The surface this nanobody covers is a patch of β-strands and loops, with an acidic pair at one edge, valine, histidine and proline in the middle, and the start of a helix beyond. It belongs to a Corynebacterium protein annotated as containing the C-terminal domain of an IS21-like transposase.

Target sequence: MFGVRPAVRLPRNYYVTVDTNQYSVDPTFIDRLVTVRSTLDEIAVTGPHGEPAAVHPRHWGQHKVITDPAHTQTARAMRRDLATASERFQPDTAVDIADLSIYDHIA

Starting nanobody: QVQLVESGGGSVQAGGSLRLSCAASGSTISNYLMGWYRQAPGKQRELVAAIYYDGVTNYADFVKGRFTISRDNAKNTVYLQMNSLKPEDTAVYYCKASSPSGYGFGYYYYYWGQGTQVTVSS

Structure prediction before any mutation:
């Protein structure tokens, strides 16, 4: 799959799925709209105002779970804060994220 | 804008080792997702190894512990240590830098190096 998908609400497990593979996203975006961009080489996720929410190398296997441990650490911190009542821009060789151009199809 | 220059490629016999370097200029890459990719003639470009900004690494299945990606933020450089090389590892190796965008409304963008040839003979 290639291209930009319609924005979707990030589920509580904070993963997005591309071609049977799951990719973690910054959990501070749970319940907010995120946009998934897929290229040959990368999966990029942005929040509702274009904030960077995740970037991962793209995997072409099946049923893999790709986790940035920083997301897991953030999720743990968020759960602790709830329990205690105390207490996430532009080109290259490059394509601007807002101008990702080579989309055959958007799911 | 970031420019990436790979070096350290060359010819080596099977079982040998090479260390690839990817020197970045134009901007600091310490907060970038850095990756090594390879492409053999007639094949699709494929991920070899990636390193997240927090130092966590990810490897393609075919690596099987033979390669190690690392970064030296003081030198603005990423490395790929390649051990136990096989003829199947023969390819052009590319470095890629992918930035998270700035605070607020940002842009996602990426840069490729020009590649360095690795040739492994039997």
């Amino acid at each position: 799959m290639f291209g930009v998908r319609p924005a979707v609400r990030l589920p509580r497990n904070y993963y997005v799925t591309v071609d049977t593979n799951q990719y973690s996203v910054d959990p501070t975006f749970i319940d907010r709209l995120v946009t998934v961009r897929s290229t040959l080489d990368e999966i990029a996720v942005t929040g509702p105002h274009g904030e960077p929410a995740a970037v991962h190398p793209r995997h072409w296997g099946q049923h893999k779970v790709i986790t940035d441990p920083a997301h897991t650490q953030t999720a743990r911190a968020m759960r602790r804060d709830l329990a205690t009542a105390s207490e996430r821009f532009q080109p290259d060789t490059a394509v601007d994220i807002a101008d990702l151009s080579i989309y055959d199809h958007i799911a | 804008q970031v420019q990436l220059v790979e070096s350290g490629g060359g010819s080596v016999q099977a079982g040998g080792s090479l260390r690839l370097s990817c020197a970045a200029s134009g901007s600091t890459i310490s907060n970038y997702l850095m990756g090594w990719y390879r492409q053999a003639p007639g094949k699709q470009r494929e991920l070899v190894a990636a390193i997240y900004y927090d130092g966590v690494t990810n490897y393609a299945d075919f690596v099987k512990g033979r390669f190690t990606i690392s970064r030296d933020n003081a030198k603005n450089t990423v490395y790929l240590q390649m051990n136990s090389l096989k003829p199947e590892d023969t390819a052009v190796y590319y470095c890629k830098a992918s930035s998270p965008s700035g605070y607020g409304f940002g842009y996602y963008y990426y840069y490729w190096g020009q590649g360095t040839q690795v040739t492994v003979s039997s």

All structures here, and all verdicts on whether a mutation strengthens, weakens or maintains binding, are computed rather than measured. Residues are numbered sequentially along each chain, not by an antibody scheme.

At the start, binder Leu33 and Tyr52 cover the central stretch, target Val55, His56 and Pro57. Binder Arg45 and Lys96 form salt bridges with the acidic pair, target Asp41 and Glu42. Each design is made from the best so far, called the reference, and compared with it.

## Design 1: L33F/V56S

Problem: What happens when L33F/V56S puts an aromatic ring in CDR1 and a small polar residue in CDR2?

Solution: Predicted binding is much weaker. Binder Leu33 rests against target Val55, His56 and Pro57, and binder Val56 against target Pro69, but the mutant has no reliable placement. Phenylalanine may crowd the center, though either mutation could be responsible. The starting nanobody remains the reference.

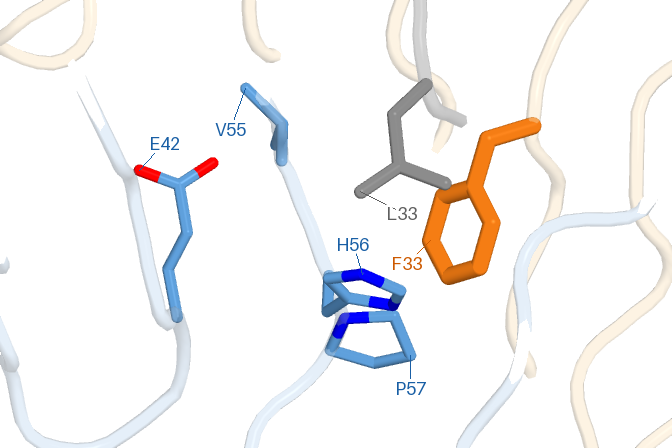
L33F is shown with the old side chain gray, the new one orange, and target Glu42, Val55, His56 and Pro57 blue. Only one of the repeated predictions is pictured each time, with dashes for its possible hydrogen bonds; the text goes by what most predictions agree on, which may be fewer bonds.

## Design 2: F105L/Y109P

Problem: F105L/Y109P removes two aromatic rings from CDR3. Does it matter?

Solution: Predicted binding is essentially unchanged, and the reference stays. Neither position holds a steady target contact before or after. The nanobody shifts, and its Tyr108 gains contact with target Pro52 and hydrogen bonds to the backbone of target Val45 and Ala53, with no evident net benefit.

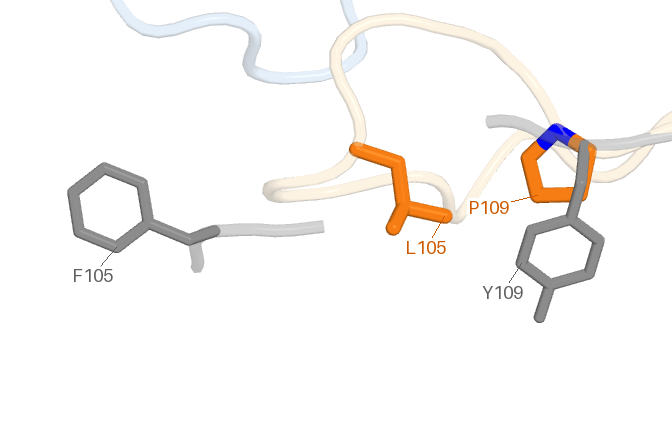
F105L/Y109P is shown with the old binder laid onto the new pose and no target residue close enough to draw.

## Design 3: Y53Q/V56G

Problem: How does CDR2 respond to Y53Q/V56G, which trades a ring for an amide and removes a side chain?

Solution: Predicted binding is much stronger, and this becomes the reference. Binder Tyr53 only grazes target Asp68 and Ala70, and Gln53 makes no lasting contact. Binder Gly56 just brushes target Pro69, where valine packs. The nanobody shifts, bringing its framework Leu47 against target His59. Less bulk near the helix may let it settle better, but neither mutation can be credited alone.

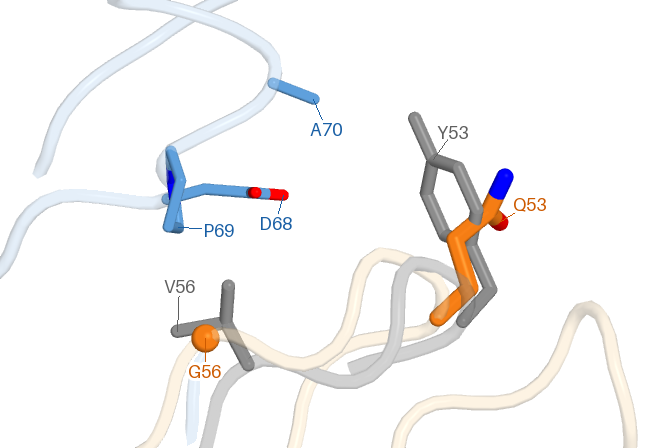
Y53Q/V56G appears beside target Asp68, Pro69 and Ala70.

## Design 4: S98K/Y107K

Problem: What do two new positive charges in CDR3, S98K/Y107K, do?

Solution: They make predicted binding far weaker and are dropped. In the reference, binder Ser98 hydrogen-bonds to target Glu42, while binder Tyr107 skims target Thr46 and Gly50. The mutant cannot be placed with confidence. Lysine complements glutamate in charge but may be too long for the serine's space, and the second mutation could also contribute.

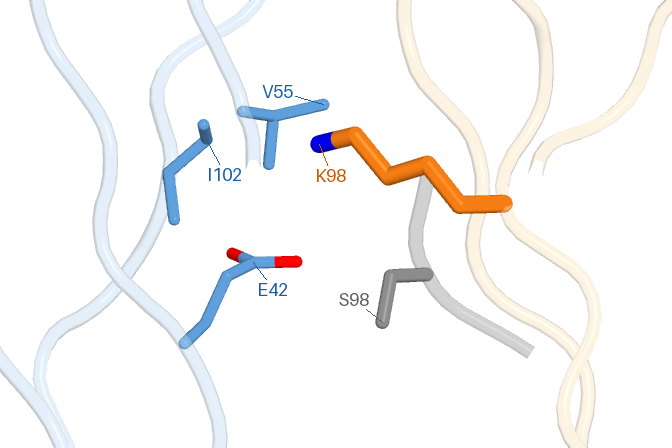
S98K is drawn with target Glu42, Val55 and Ile102.

## Design 5: Y52H/Y107F

Problem: Y52H/Y107F swaps tyrosines in CDR2 and CDR3 for other aromatics. What follows?

Solution: Much weaker predicted binding follows, so the reference holds. Binder Tyr52 hydrogen-bonds to target His56 and lies against it, Asp68 and Pro69, whereas binder Tyr107 hardly reaches the target. No convincing complex emerges for the mutant. The shorter reach of histidine is the likelier cause, though this pair cannot establish that.

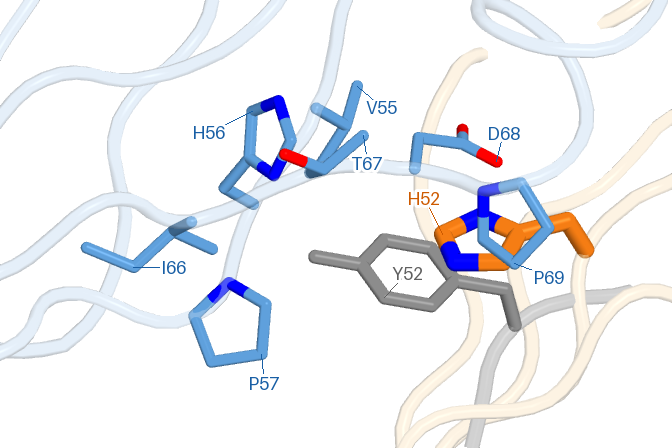
Y52H is shown among target residues including His56, Asp68 and Pro69.

## Design 6: L33D/Y107R

Problem: What comes of L33D/Y107R, which adds an acid to CDR1 and a base to CDR3?

Solution: Binding is predicted to be far weaker, and neither mutation is kept. The mutant's position on the target is uncertain. Binder Leu33 normally covers target Val55, His56 and Pro57, and burying a charge on that largely nonpolar surface is probably costly. Arginine at the peripheral position 107 may add to the loss.

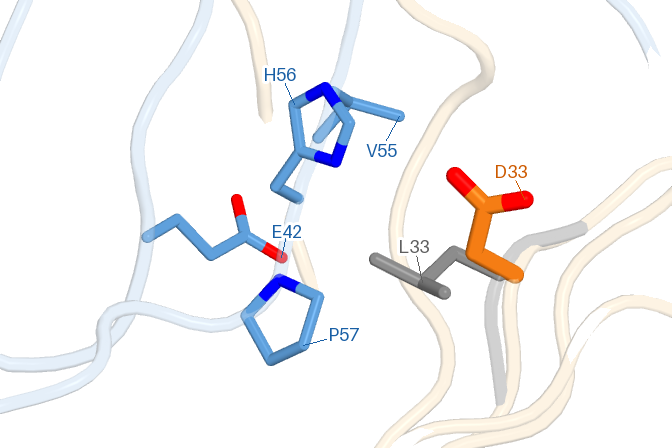
L33D is laid onto the earlier pose beside target Glu42, Val55, His56 and Pro57.

## Design 7: N58W

Problem: How does N58W, a large ring in place of a small CDR2 amide, fare?

Solution: Predicted binding weakens sharply, so asparagine stays. Binder Asn58 hydrogen-bonds to target His59, while the tryptophan version finds no dependable fit. The indole probably cannot reproduce that bond's geometry and may be too bulky here.

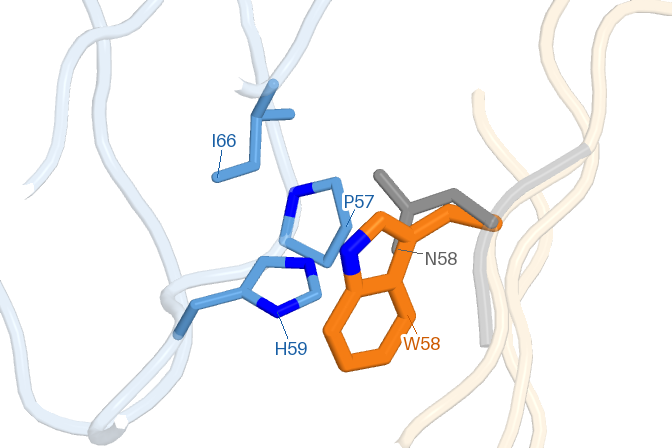
N58W is overlaid on the earlier pose with target Pro57, His59 and Ile66.

## Design 8: L33A/Y107F

Problem: L33A/Y107F shortens a CDR1 side chain and removes a CDR3 hydroxyl. What is the effect?

Solution: The pair gives much weaker predicted binding and is set aside. There is no trustworthy complex to inspect, but alanine is presumably too short to replace binder Leu33 against target Val55, His56 and Pro57. Binder Tyr107 has only glancing contacts to lose, although Y107F is not tested alone.

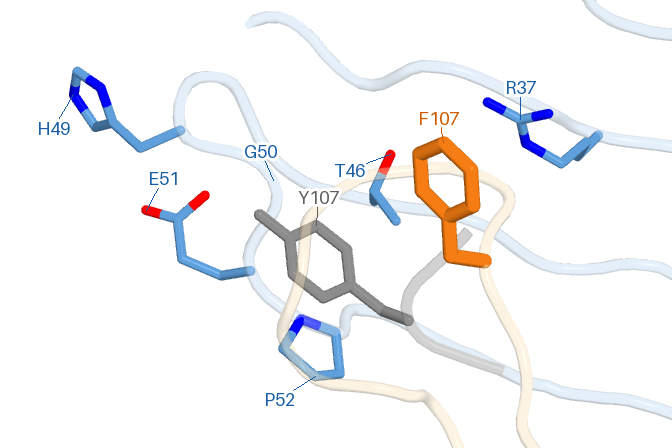
Y107F is laid onto the earlier pose near target residues including Thr46 and Gly50.

## Design 9: K96Y/Y110A

Problem: What happens when K96Y/Y110A changes both ends of CDR3?

Solution: Predicted binding is far weaker, leaving the reference in place. Binder Lys96 lies along target Glu42 and forms a salt bridge with it, while binder Tyr110 only brushes that glutamate. The mutant has no well-defined binding mode. Losing the charge pair is a plausible cause, though the two mutations are not separated.

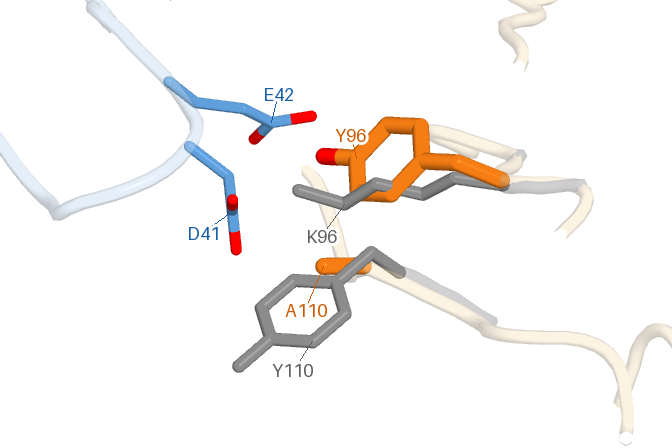
K96Y/Y110A is superimposed on the earlier pose beside target Asp41 and Glu42.

## Design 10: L33Q

Problem: What does L33Q, a polar residue of roughly similar size in CDR1, do by itself?

Solution: It leaves predicted binding much weaker, and leucine is retained. The packing of binder Leu33 on target Val55, His56 and Pro57 gives way to an uncertain placement. This time the loss belongs to position 33 alone, suggesting that its hydrophobic character matters.

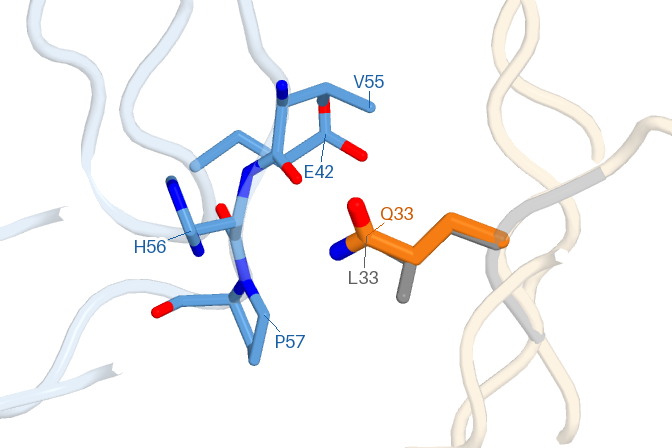
L33Q is set onto the earlier pose with target Glu42, Val55, His56 and Pro57.

## Design 11: D54E/P100F

Problem: D54E/P100F lengthens a CDR2 acid and replaces a CDR3 proline with an aromatic. How does it compare?

Solution: Predicted binding is stronger, and both mutations enter the reference. Where binder Pro100 scarcely meets target Pro52, Phe100 spreads across target Ala44, Thr46, Pro52 and Val55, a mostly nonpolar patch suited to a ring. Binder Tyr52 and Asn58 also gain contact with target Pro57. Binder Glu54, like the aspartate, sits near the like charge of target Asp68, so phenylalanine is the likelier, though unproven, contributor.

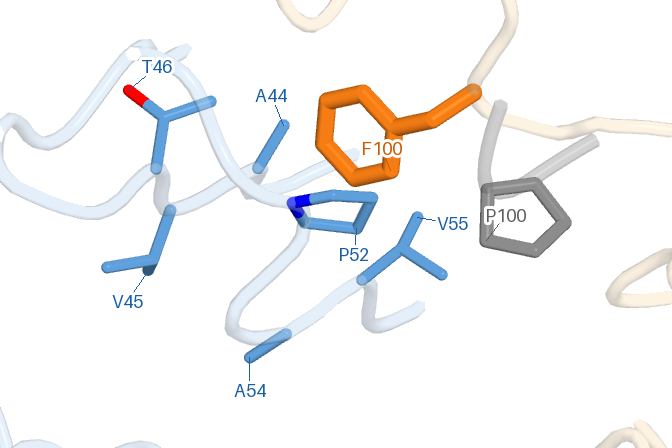
P100F is shown with target residues including Ala44, Thr46, Pro52 and Val55.

## Design 12: K96N

Problem: What if K96N puts a short, neutral amide at the base of CDR3?

Solution: Predicted binding becomes much weaker, so lysine stays. In the reference, binder Lys96 forms salt bridges with target Asp41 and Glu42, whereas Asn96 only grazes Glu42. Binder Asn58 also loses its packing against target Pro57. Together with design 9, this suggests that the acidic edge needs a long, positive partner.

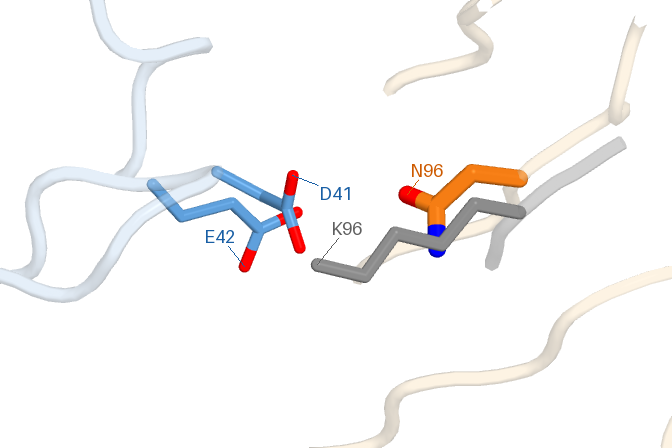
K96N appears next to target Asp41 and Glu42.

## Design 13: L33V/G56V

Problem: L33V/G56V introduces valine in CDR1 and restores it in CDR2. Where does that lead?

Solution: It leads to far weaker predicted binding, and the reference is unchanged. The mutant cannot be reliably positioned. Valine may fall short of target Val55, His56 and Pro57, which binder Leu33 reaches, and replacing binder Gly56 returns bulk beside target Pro69. Either or both could matter.

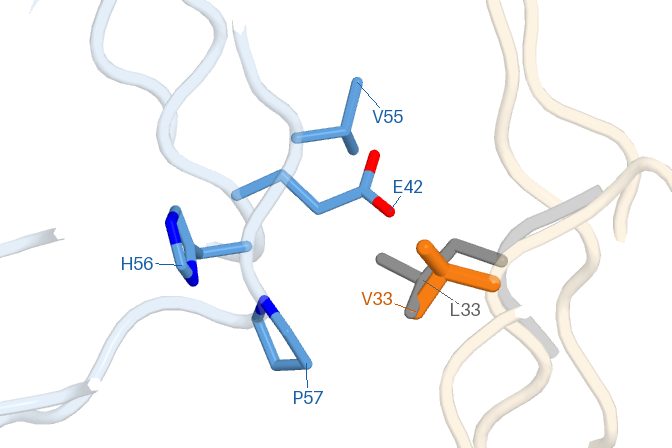
L33V is drawn alongside target Glu42, Val55, His56 and Pro57.

## Design 14: F105Y/Y108D

Problem: How does a more polar CDR3, through F105Y/Y108D, perform?

Solution: Predicted binding is weaker, and the pair is not kept. Binder Tyr108 hydrogen-bonds to target Glu42 and leans on target Val55, while Asp108 merely skims target Arg37. Binder position 105 loses its faint contact with target His49 and Gly50. Binder Tyr107 gains packing on target Arg37, but binder Asn58 and Phe100 lose theirs on target Pro57 and Ala44, respectively. Removing Tyr108 probably costs the most.

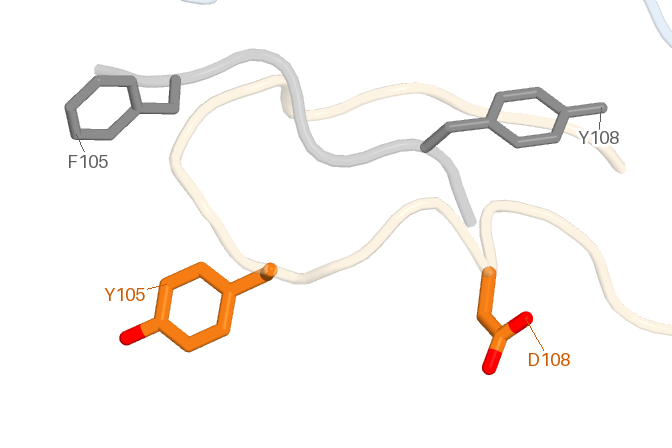
F105Y/Y108D is shown with the old binder laid onto the new pose and no target residue within drawing range.

## Design 15: Y52N

Problem: What results when Y52N exchanges a CDR2 ring for a small amide?

Solution: Much weaker predicted binding results, and tyrosine is retained. Binder Tyr52 hydrogen-bonds to target His56 and packs against it, Pro57 and Asp68. The mutant sits differently, with Asn52 touching target Ala85 and bonding to the backbone of target Thr84 and Glu87. The tyrosine appears to help anchor the original arrangement.

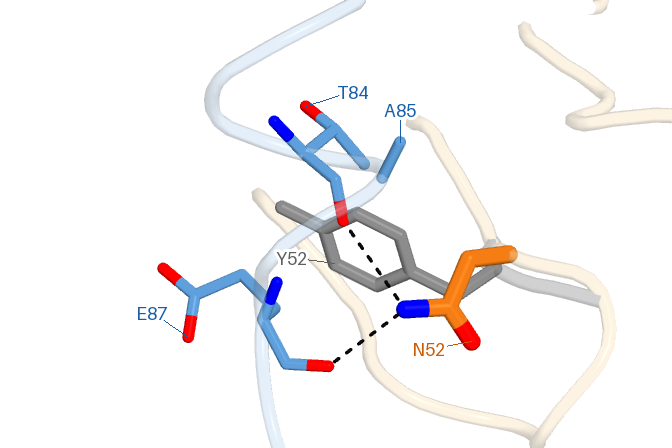
Y52N is shown near target Thr84, Ala85 and Glu87, with the old binder laid onto the new pose.

## Design 16: Y52F/F100R

Problem: Y52F/F100R removes a CDR2 hydroxyl and adds a CDR3 charge. What is the outcome?

Solution: Binding is predicted to be much weaker, so the reference stands. No credible complex is found. Phenylalanine cannot make binder Tyr52's hydrogen bond to target His56, and binder Arg100 would bring charge to the patch around target Ala44 and Val55. Either could explain the loss.

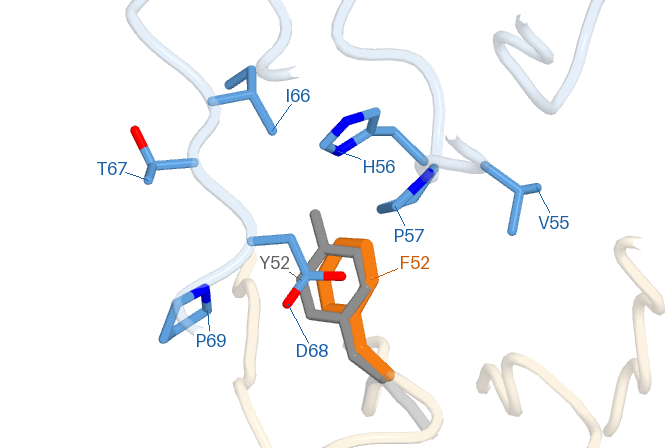
Y52F is laid onto the earlier pose among target residues including His56, Pro57 and Asp68.

## Design 17: Y109R

Problem: What does Y109R, an arginine for a CDR3 tyrosine, change?

Solution: Predicted binding is stronger, making this the reference. Neither side chain holds a steady contact with the target, so the contacts do not explain the gain.

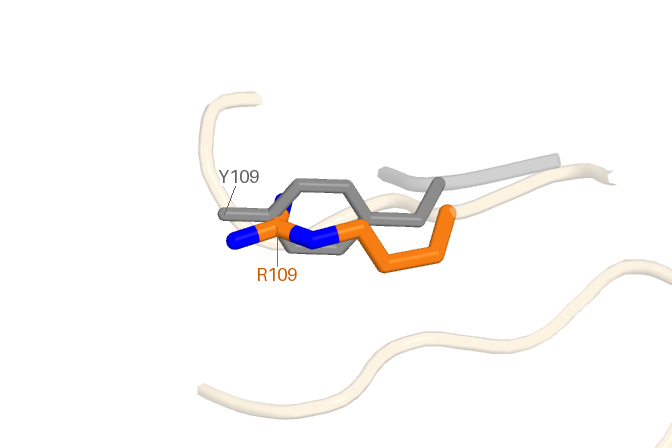
Y109R is shown with no target residue near enough to draw.

## What this target wants

The best design overall is design 17, which carries Y53Q/D54E/V56G/P100F/Y109R and has much stronger predicted binding than the start.

Final nanobody: QVQLVESGGGSVQAGGSLRLSCAASGSTISNYLMGWYRQAPGKQRELVAAIYQEGGTNYADFVKGRFTISRDNAKNTVYLQMNSLKPEDTAVYYCKASSFSGYGFGYYRYYWGQGTQVTVSS

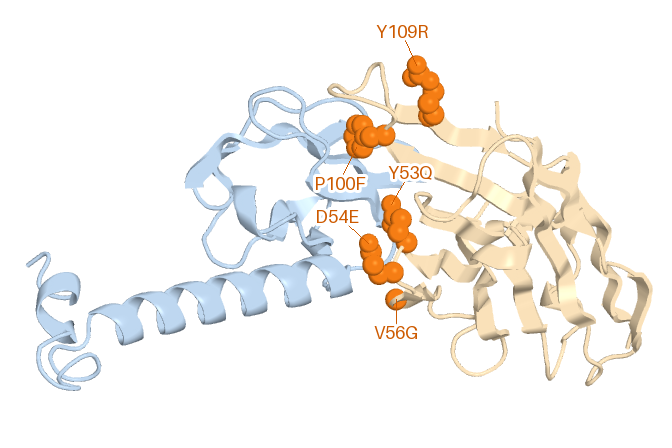
The final complex shows the target in pale blue, the binder in pale orange, and side chains that differ from the start as orange spheres.

Over the central stretch, target Val55 to His59, the predictions favor leucine at binder position 33, tyrosine at 52 and a small hydrogen-bonding asparagine at 58. At target Asp41 and Glu42, they favor the long, positive binder Lys96, supported by hydrogen bonds from Ser98 and Tyr108. Framework Tyr37, Arg45 and Trp112 also meet target Asp41, and binder Asp61 pairs with target Lys64, though none of these is varied.

The patch around target Ala44 and Thr46 appears to suit aromatic rings: binder Phe100 covers it, joined in the final model by Phe105. Near the target helix, the predictions favor the slimmer binder pair Gln53 and Gly56. Both lessons come from double mutations, while the preference for binder Arg109 is isolated but unexplained.

The changes to avoid, by these predictions, are polar residues at binder position 33, loss of the ring at 52, a bulky residue at 58 and a neutral one at 96. Paired mutations also suggest caution about resizing Leu33 or placing charges at 98, 100 and 108.